Interviewer: The target is a TusA family sulfurtransferase from Photobacterium. Its site is mostly helical, with a hydrophobic patch among charged residues.

The target sequence is: MEIPKLDLTDTRCPLALLMAKRTCRQLKAGQPLEIHICDTGSRKDIPRYLLNHGFQVHIQSDNPQLLVITVTRRL

The starting antibody Fv is: VH: QVQLQQSGPRLVRPSQTLSLTCAISGDSITTSDYFWSWIRQSPSRGLEWLGRTYYEDGWDNDYAVSVKSRITVNPDTSRNQFTLQLNSVTPEDTALYYCAREVFLGNELVGDYWGQGTLVTVSS VL: QSALTQPASVSGSPGQSITISCTGTSSDVEDLDNVSWYQQHPDKAPKVLLYDVSKRASGVSSRFSGSKSGNTASLTISGLQAEDQADYHCSSYLSSFTEVFGGGTKLTVL

This is the structural model for those sequences.
Amino acid sequence: MEIPKLDLTDTRCPLALLMAKRTCRQLKAGQPLEIHICDTGSRKDIPRYLLNHGFQVHIQSDNPQLLVITVTRRL
Amino acid sequence: QVQLQQSGPRLVRPSQTLSLTCAISGDSITTSDYFWSWIRQSPSRGLEWLGRTYYEDGWDNDYAVSVKSRITVNPDTSRNQFTLQLNSVTPEDTALYYCAREVFLGNELVGDYWGQGTLVTVSS
Amino acid sequence: QSALTQPASVSGSPGQSITISCTGTSSDVEDLDNVSWYQQHPDKAPKVLLYDVSKRASGVSSRFSGSKSGNTASLTISGLQAEDQADYHCSSYLSSFTEVFGGGTKLTVL
């Protein structure tokens, strides 16, 4: 079973942040989510928001064209 | 047709709490694609966004840094309205206060329906 | 002191074009990819004209156009009409869901 993906590569904040909030709010314990981010503001704001709101964030890939993170609820 | 109707006192003494109400008709306050905000306007600072409340499988808030320690924006779903509370006011809080509905246009939240405005004076 | 700077006033004659600038003055206001413009007539609430820099809100005349270059966004009104006399506000975002407005520009139609 593949990890669920939220693709935000065509979106900017504030919309991108809202979409991340909506999707991550639905996560249960032990459920990972992969998020794909391009926008410079979103690459900063989304991980910062999640870390401050009860999530763990793992960087899977970080290059100038794309940020990929895996998100889970913090224990 | 969406309408926002404001109410509340127009004179508040320094150190008291400013409280305003915005009643919504034509929409439900719980609509997840709508965001409910307060904005104020003064000659010295122009328009100043204060904060919002919105329903996203539960209630969330965002507040401007300048007022974050003093502001609360609360929904009241039974009356289909939302309120502004701004504590410990000073004369610098004298302004024309608007409530507004915000919606996403493209990637941005914009105010598309605004209340009529309430001029609040903070003075002894 | 706003993070967005607008000229206090501009003026033009009917039929001319005018441009109102909105300049980011803080690193917290990003590349102005998220700029909206509002028109406000006296004693009325602001009304959105443009969003996403250059996209017109529904019902807004094509005489209103927007652009940006670097950290400056611009609203251009072509074919100036008496009814365009109003205050104009730009808005953008700090690095969160926090909105910021420019100081506003009073447009006088001569």

Designer: Every structure and binding effect here is computed, not measured. Antibody residues carry HC or LC for heavy or light chain, and unprefixed residues are the target's. Numbering is sequential along each chain. The baseline is the best design so far.

Interviewer: HC E56 touches L18, R22 and R25, HC G58 grazes R25, and HC E108 grazes P14. True or false: combining HC E56D, HC G58E and HC E108V weakens binding.

Designer: False, predicted binding strengthens, and this becomes the baseline. HC D56 forms salt bridges with R22 and R25, and HC E58 with R25, though HC D33 loses its bridge to R22. Better charge pairing may help, but no single change can take the credit.

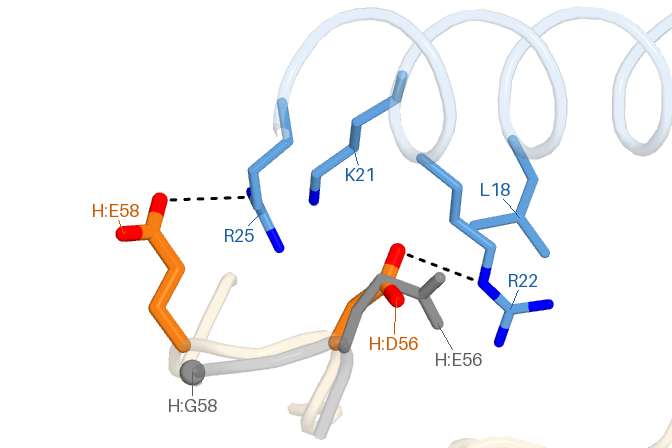
HC E56D and HC G58E with L18, K21, R22 and R25; old side chains are gray, new ones orange and target residues blue. Here and below, any dashes link polar atoms that lie close in one sampled model; the text follows the consensus of the predictions, so the two can differ.

Interviewer: LC T98 has no lasting target contact. I'd welcome your opinion on whether LC T98R pushes affinity up or down.

Designer: Up, in the prediction, so it is kept. The arginine makes no lasting contact either, but LC D33 gains a salt bridge to R12 and LC F97 settles against L17, suggesting an indirect effect.

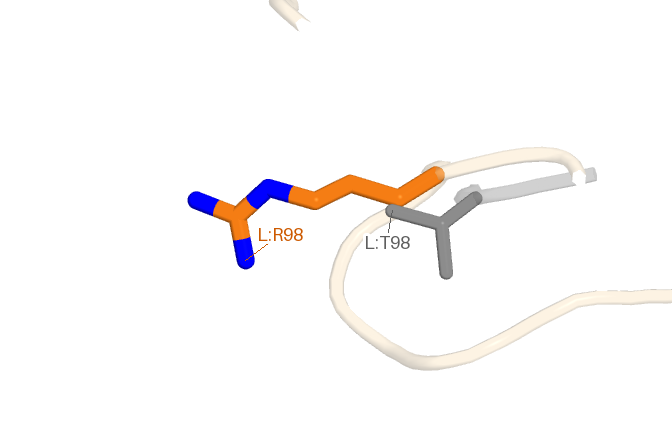
LC T98R, with no target residue close enough to draw.

Interviewer: LC Y93 rests against P14. Where does LC Y93F land relative to the baseline?

Designer: Far below it, as modelled. The ring still meets P14, while LC D52 replaces LC D33 as the salt-bridge partner of R12. Only a hydroxyl is removed, so that group probably supports the local polar arrangement.

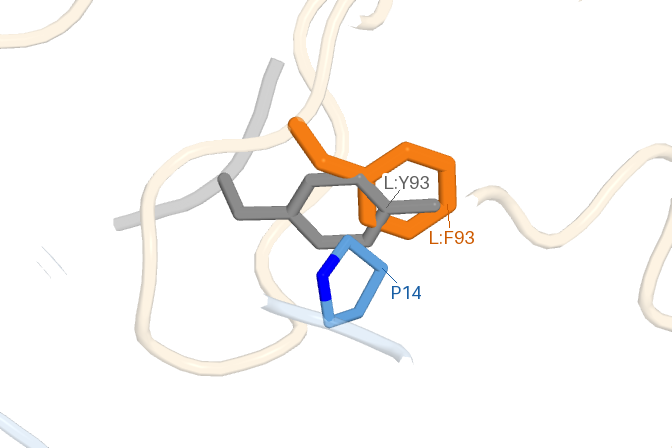
LC Y93F beside P14.

Interviewer: LC S95 brushes D45 and R48. Is the LC S95L design a stronger binder?

Designer: No, it is expected to bind about as well, so serine stays. Leucine lies against both residues, but a hydrocarbon probably gains little from charged neighbours.

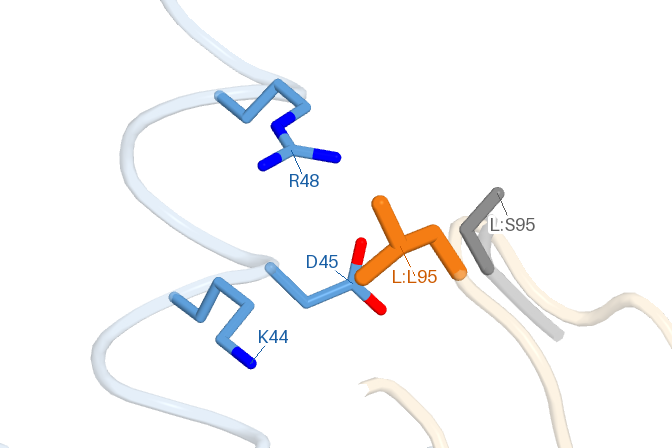
LC S95L with K44, D45 and R48.

Interviewer: LC E30 just reaches K44. Does LC E30D sacrifice binding strength?

Designer: No, predicted strength is preserved, and the baseline stands. The shorter acid grazes G41 instead, apparently trading one marginal contact for another.

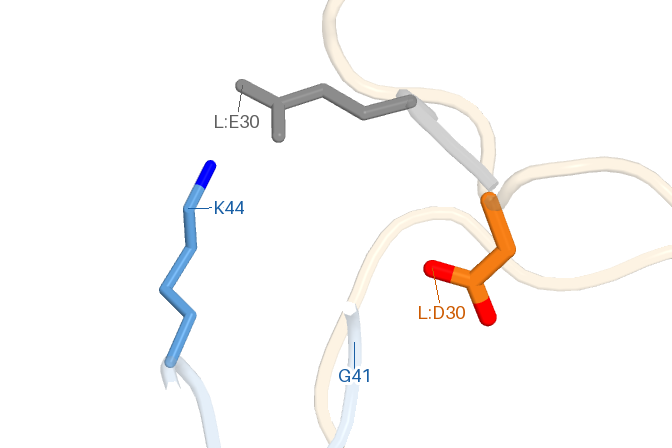
LC E30D with G41 and K44.

Interviewer: HC E58 lies against R25 in a salt bridge. True or false: HC E58Q weakens binding.

Designer: False; computed binding barely shifts, and glutamate stays. Glutamine keeps the packing without the charge, so this bridge seems dispensable.

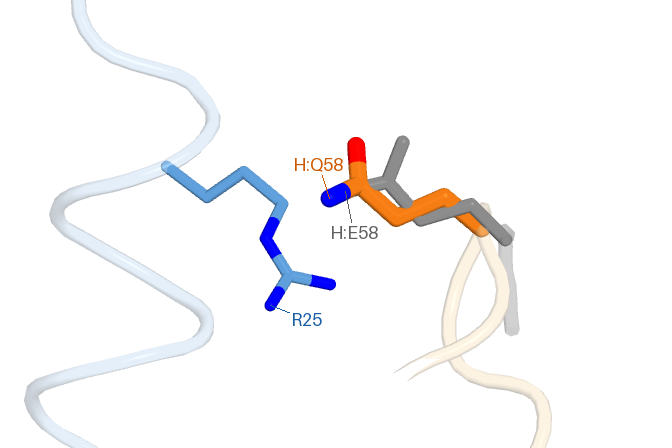
HC E58Q beside R25.

Interviewer: HC D56 pairs with R22 and R25, LC N34 skims C13 and P14, and LC S95 skims D45 and R48. Do HC D56W, LC N34F and LC S95E together push affinity up or down?

Designer: Far down, by prediction, and the complex cannot be placed reliably. Losing salt bridges, adding bulk and putting an acid near D45 could each contribute.

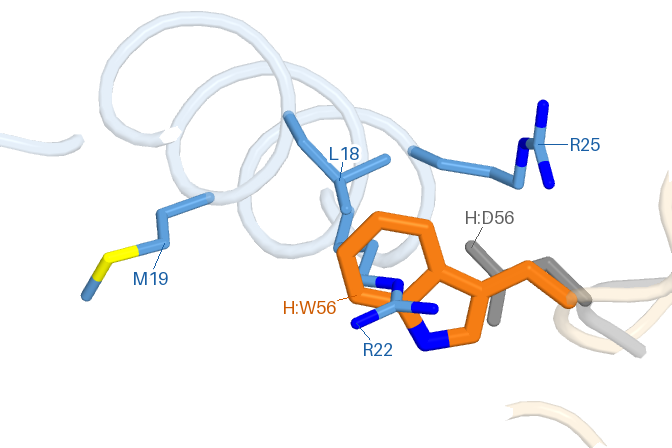
HC D56W laid onto the earlier pose, with L18, M19, R22 and R25.

Interviewer: HC D60 pairs with K21 and R25, HC F104 covers P14, L15 and L18, and the LC S96 backbone hydrogen-bonds to D45. Where does a design with HC D60K, HC F104W and LC S96T land?

Designer: Far below the baseline in the model, with no dependable binding geometry. Charge repulsion or crowding of the hydrophobic patch is plausible, but the effects cannot be separated.

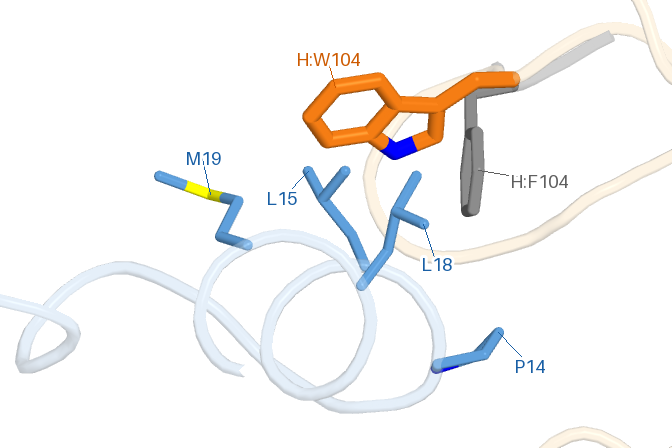
HC F104W laid onto the earlier pose, with P14, L15, L18 and M19.

Interviewer: HC L109 lightly touches P14. Is the HC L109I design a stronger binder?

Designer: No, it is predicted to be weaker. Isoleucine touches P14 just as lightly, but LC D33 loses its bridge to R12. Branching nearer the backbone may shift HC CDR3.

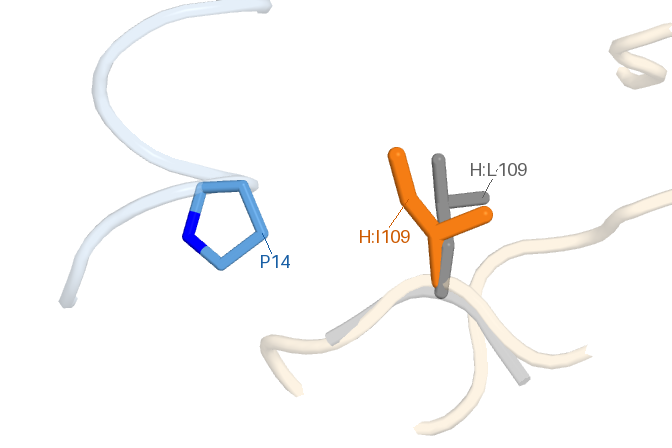
HC L109I beside P14.

Interviewer: HC N107 leans on R12 and hydrogen-bonds to the backbones of R12 and L15. Does HC N107Q sacrifice binding strength?

Designer: Yes, modelled strength is sacrificed. Glutamine bonds to the D10 and R12 backbones and contacts T11, R12 and L15, but the backbone bond to L15 goes, as does the LC D33 salt bridge. The extra length probably disturbs a close fit.

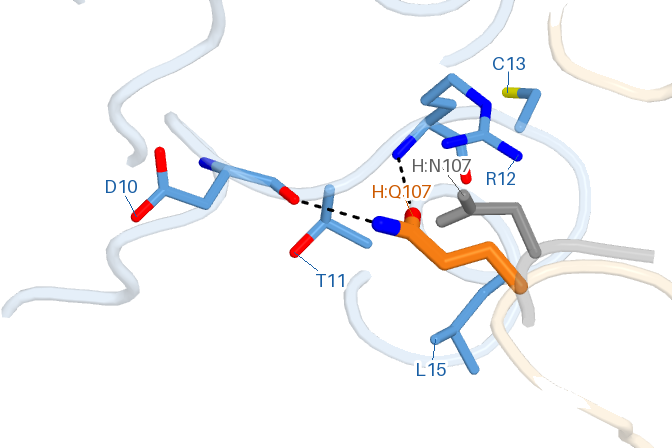
HC N107Q with D10, T11, R12, C13 and L15.

Interviewer: HC F104 covers P14, L15 and L18, HC N107 holds R12 and L15, and LC F97 meets P14, L17 and L18. True or false: combining HC F104V, HC N107W and LC F97W weakens binding.

Designer: True, predicted binding is far weaker, and the new contacts are uncertain. Resizing these central side chains together likely spoils the fit around the hydrophobic patch.

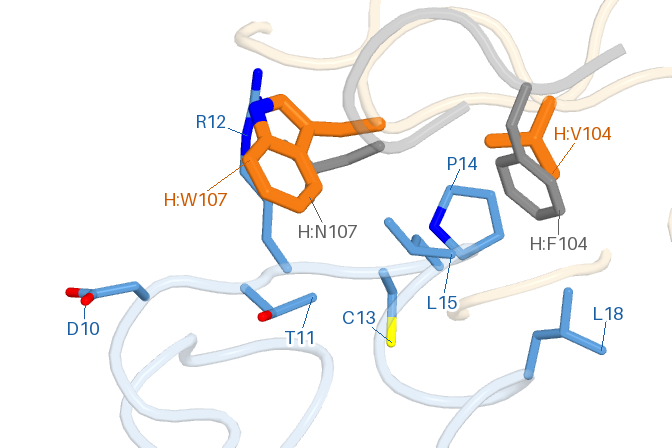
HC N107W and HC F104V with R12, P14, L15, L18 and their neighbours.

Interviewer: LC D33 forms a salt bridge with R12 but sits near the similarly charged D39. In your opinion, does LC D33I push affinity up or down?

Designer: Down, as computed. Isoleucine still touches R12, which now bonds with LC N34 and LC D52. The original attraction apparently outweighs any repulsion from D39.

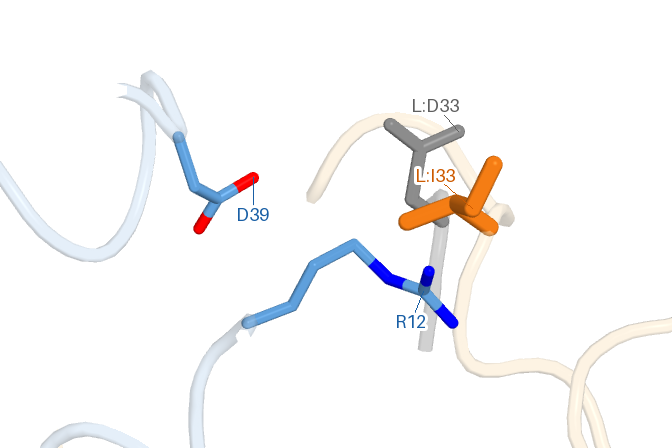
LC D33I with R12 and D39.

Interviewer: HC D56 pairs with R22 and R25, HC D60 with K21 and R25, and HC N107 holds R12 and L15. Where does combining HC D56G, HC D60W and HC N107Q land?

Designer: Far below the baseline, by prediction, without a trustworthy pose. HC N107Q is unfavorable alone, and removing acids that face a basic helix probably adds to the cost.

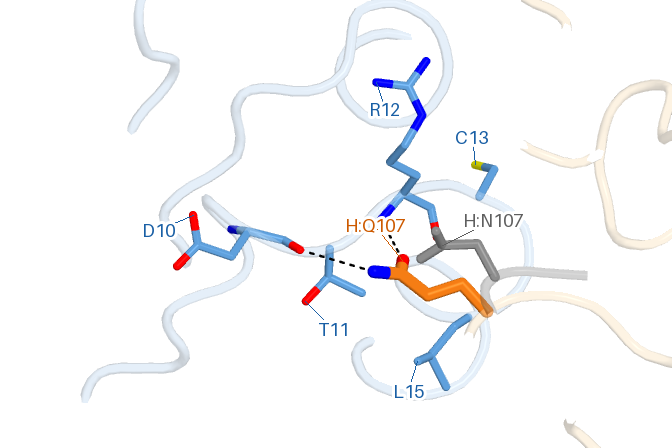
HC N107Q with D10, T11, R12, C13 and L15.

Interviewer: The HC S32 backbone hydrogen-bonds to R22. Is the HC S32D design a stronger binder?

Designer: No, its expected binding is similar, so serine stays. The aspartate makes no stable contact, while HC D33 picks up a salt bridge to R22, perhaps compensating.

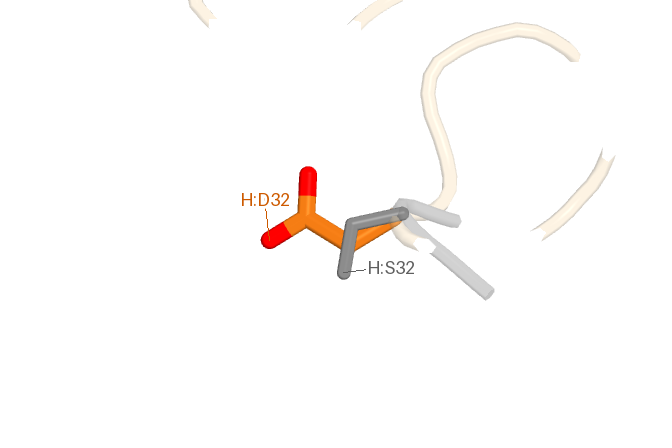
HC S32D, with no target residue close enough to draw.

Interviewer: HC D56 engages R22 and R25, HC E58 engages R25, and HC V108 grazes P14. Do HC D56E, HC E58G and HC V108L together sacrifice binding strength?

Designer: Yes, a great deal in the prediction. HC E56 reaches L18 and keeps R22, HC G58 loses contact, and HC L108 still grazes P14. Neither HC E56 nor HC G58 forms a salt bridge with R25, a likely cost, though the leucine may also matter.

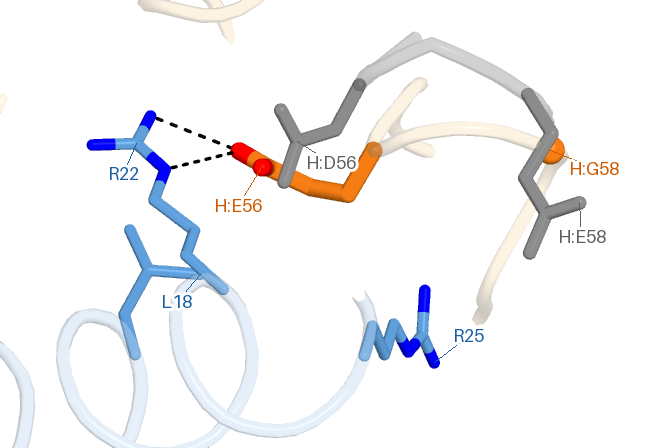
HC D56E and HC E58G with L18, R22 and R25.

Interviewer: LC S95 makes only glancing contact with D45 and R48. True or false: LC S95G weakens binding.

Designer: False, predicted binding is far stronger, and this becomes the baseline. Glycine's own contacts remain slight, but LC Y93 now presses against C13 and D45 and hydrogen-bonds to D45, while LC F97 leaves P14. Glycine's flexibility may let LC CDR3 settle more favorably.

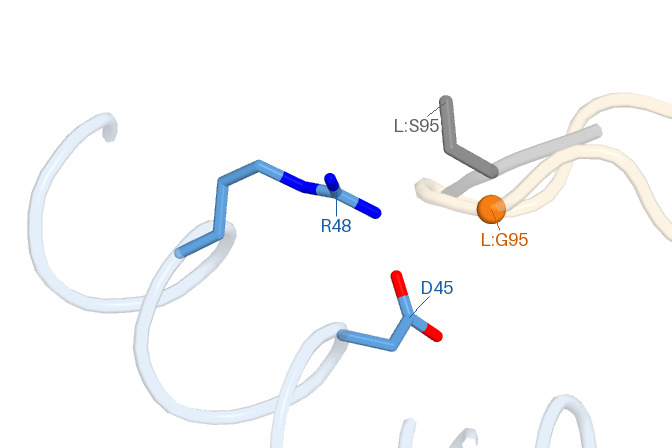
LC S95G with D45 and R48.

Interviewer: Which design is best overall?

Designer: The one carrying HC E56D, HC G58E, HC E108V, LC T98R and LC S95G. It is predicted to bind far better than the start, with a confidently modelled interface.

Its sequence is: VH: QVQLQQSGPRLVRPSQTLSLTCAISGDSITTSDYFWSWIRQSPSRGLEWLGRTYYDDEWDNDYAVSVKSRITVNPDTSRNQFTLQLNSVTPEDTALYYCAREVFLGNVLVGDYWGQGTLVTVSS VL: QSALTQPASVSGSPGQSITISCTGTSSDVEDLDNVSWYQQHPDKAPKVLLYDVSKRASGVSSRFSGSKSGNTASLTISGLQAEDQADYHCSSYLGSFREVFGGGTKLTVL

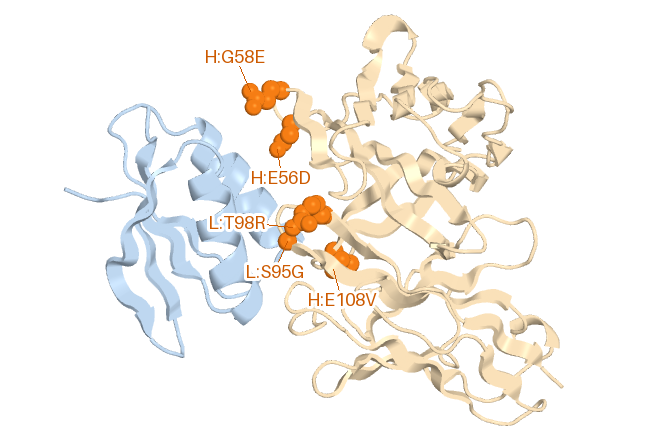
The final complex, with the target pale blue, the binder pale orange and changed side chains as orange spheres.

Interviewer: What does this target want from a binder?

Designer: The predictions favor aromatic rings, HC F104 and LC F97, over the patch of P14, L15, L17 and L18. They favor short acids, HC D56 and HC D60, facing K21, R22 and R25, with HC Y54 hydrogen-bonding to K21. Around R12, they prefer the compact amide of HC N107 and the acid of LC D33. Near D45, they favor the hydroxyl of LC Y93 and a flexible LC G95, with LC R98 apparently helping indirectly.

They argue against removing that hydroxyl, lengthening HC N107, or putting isoleucine at LC D33 or HC L109. Combinations that strip the acids or resize the central side chains fare badly too, and extra contact alone does not ensure better predicted binding.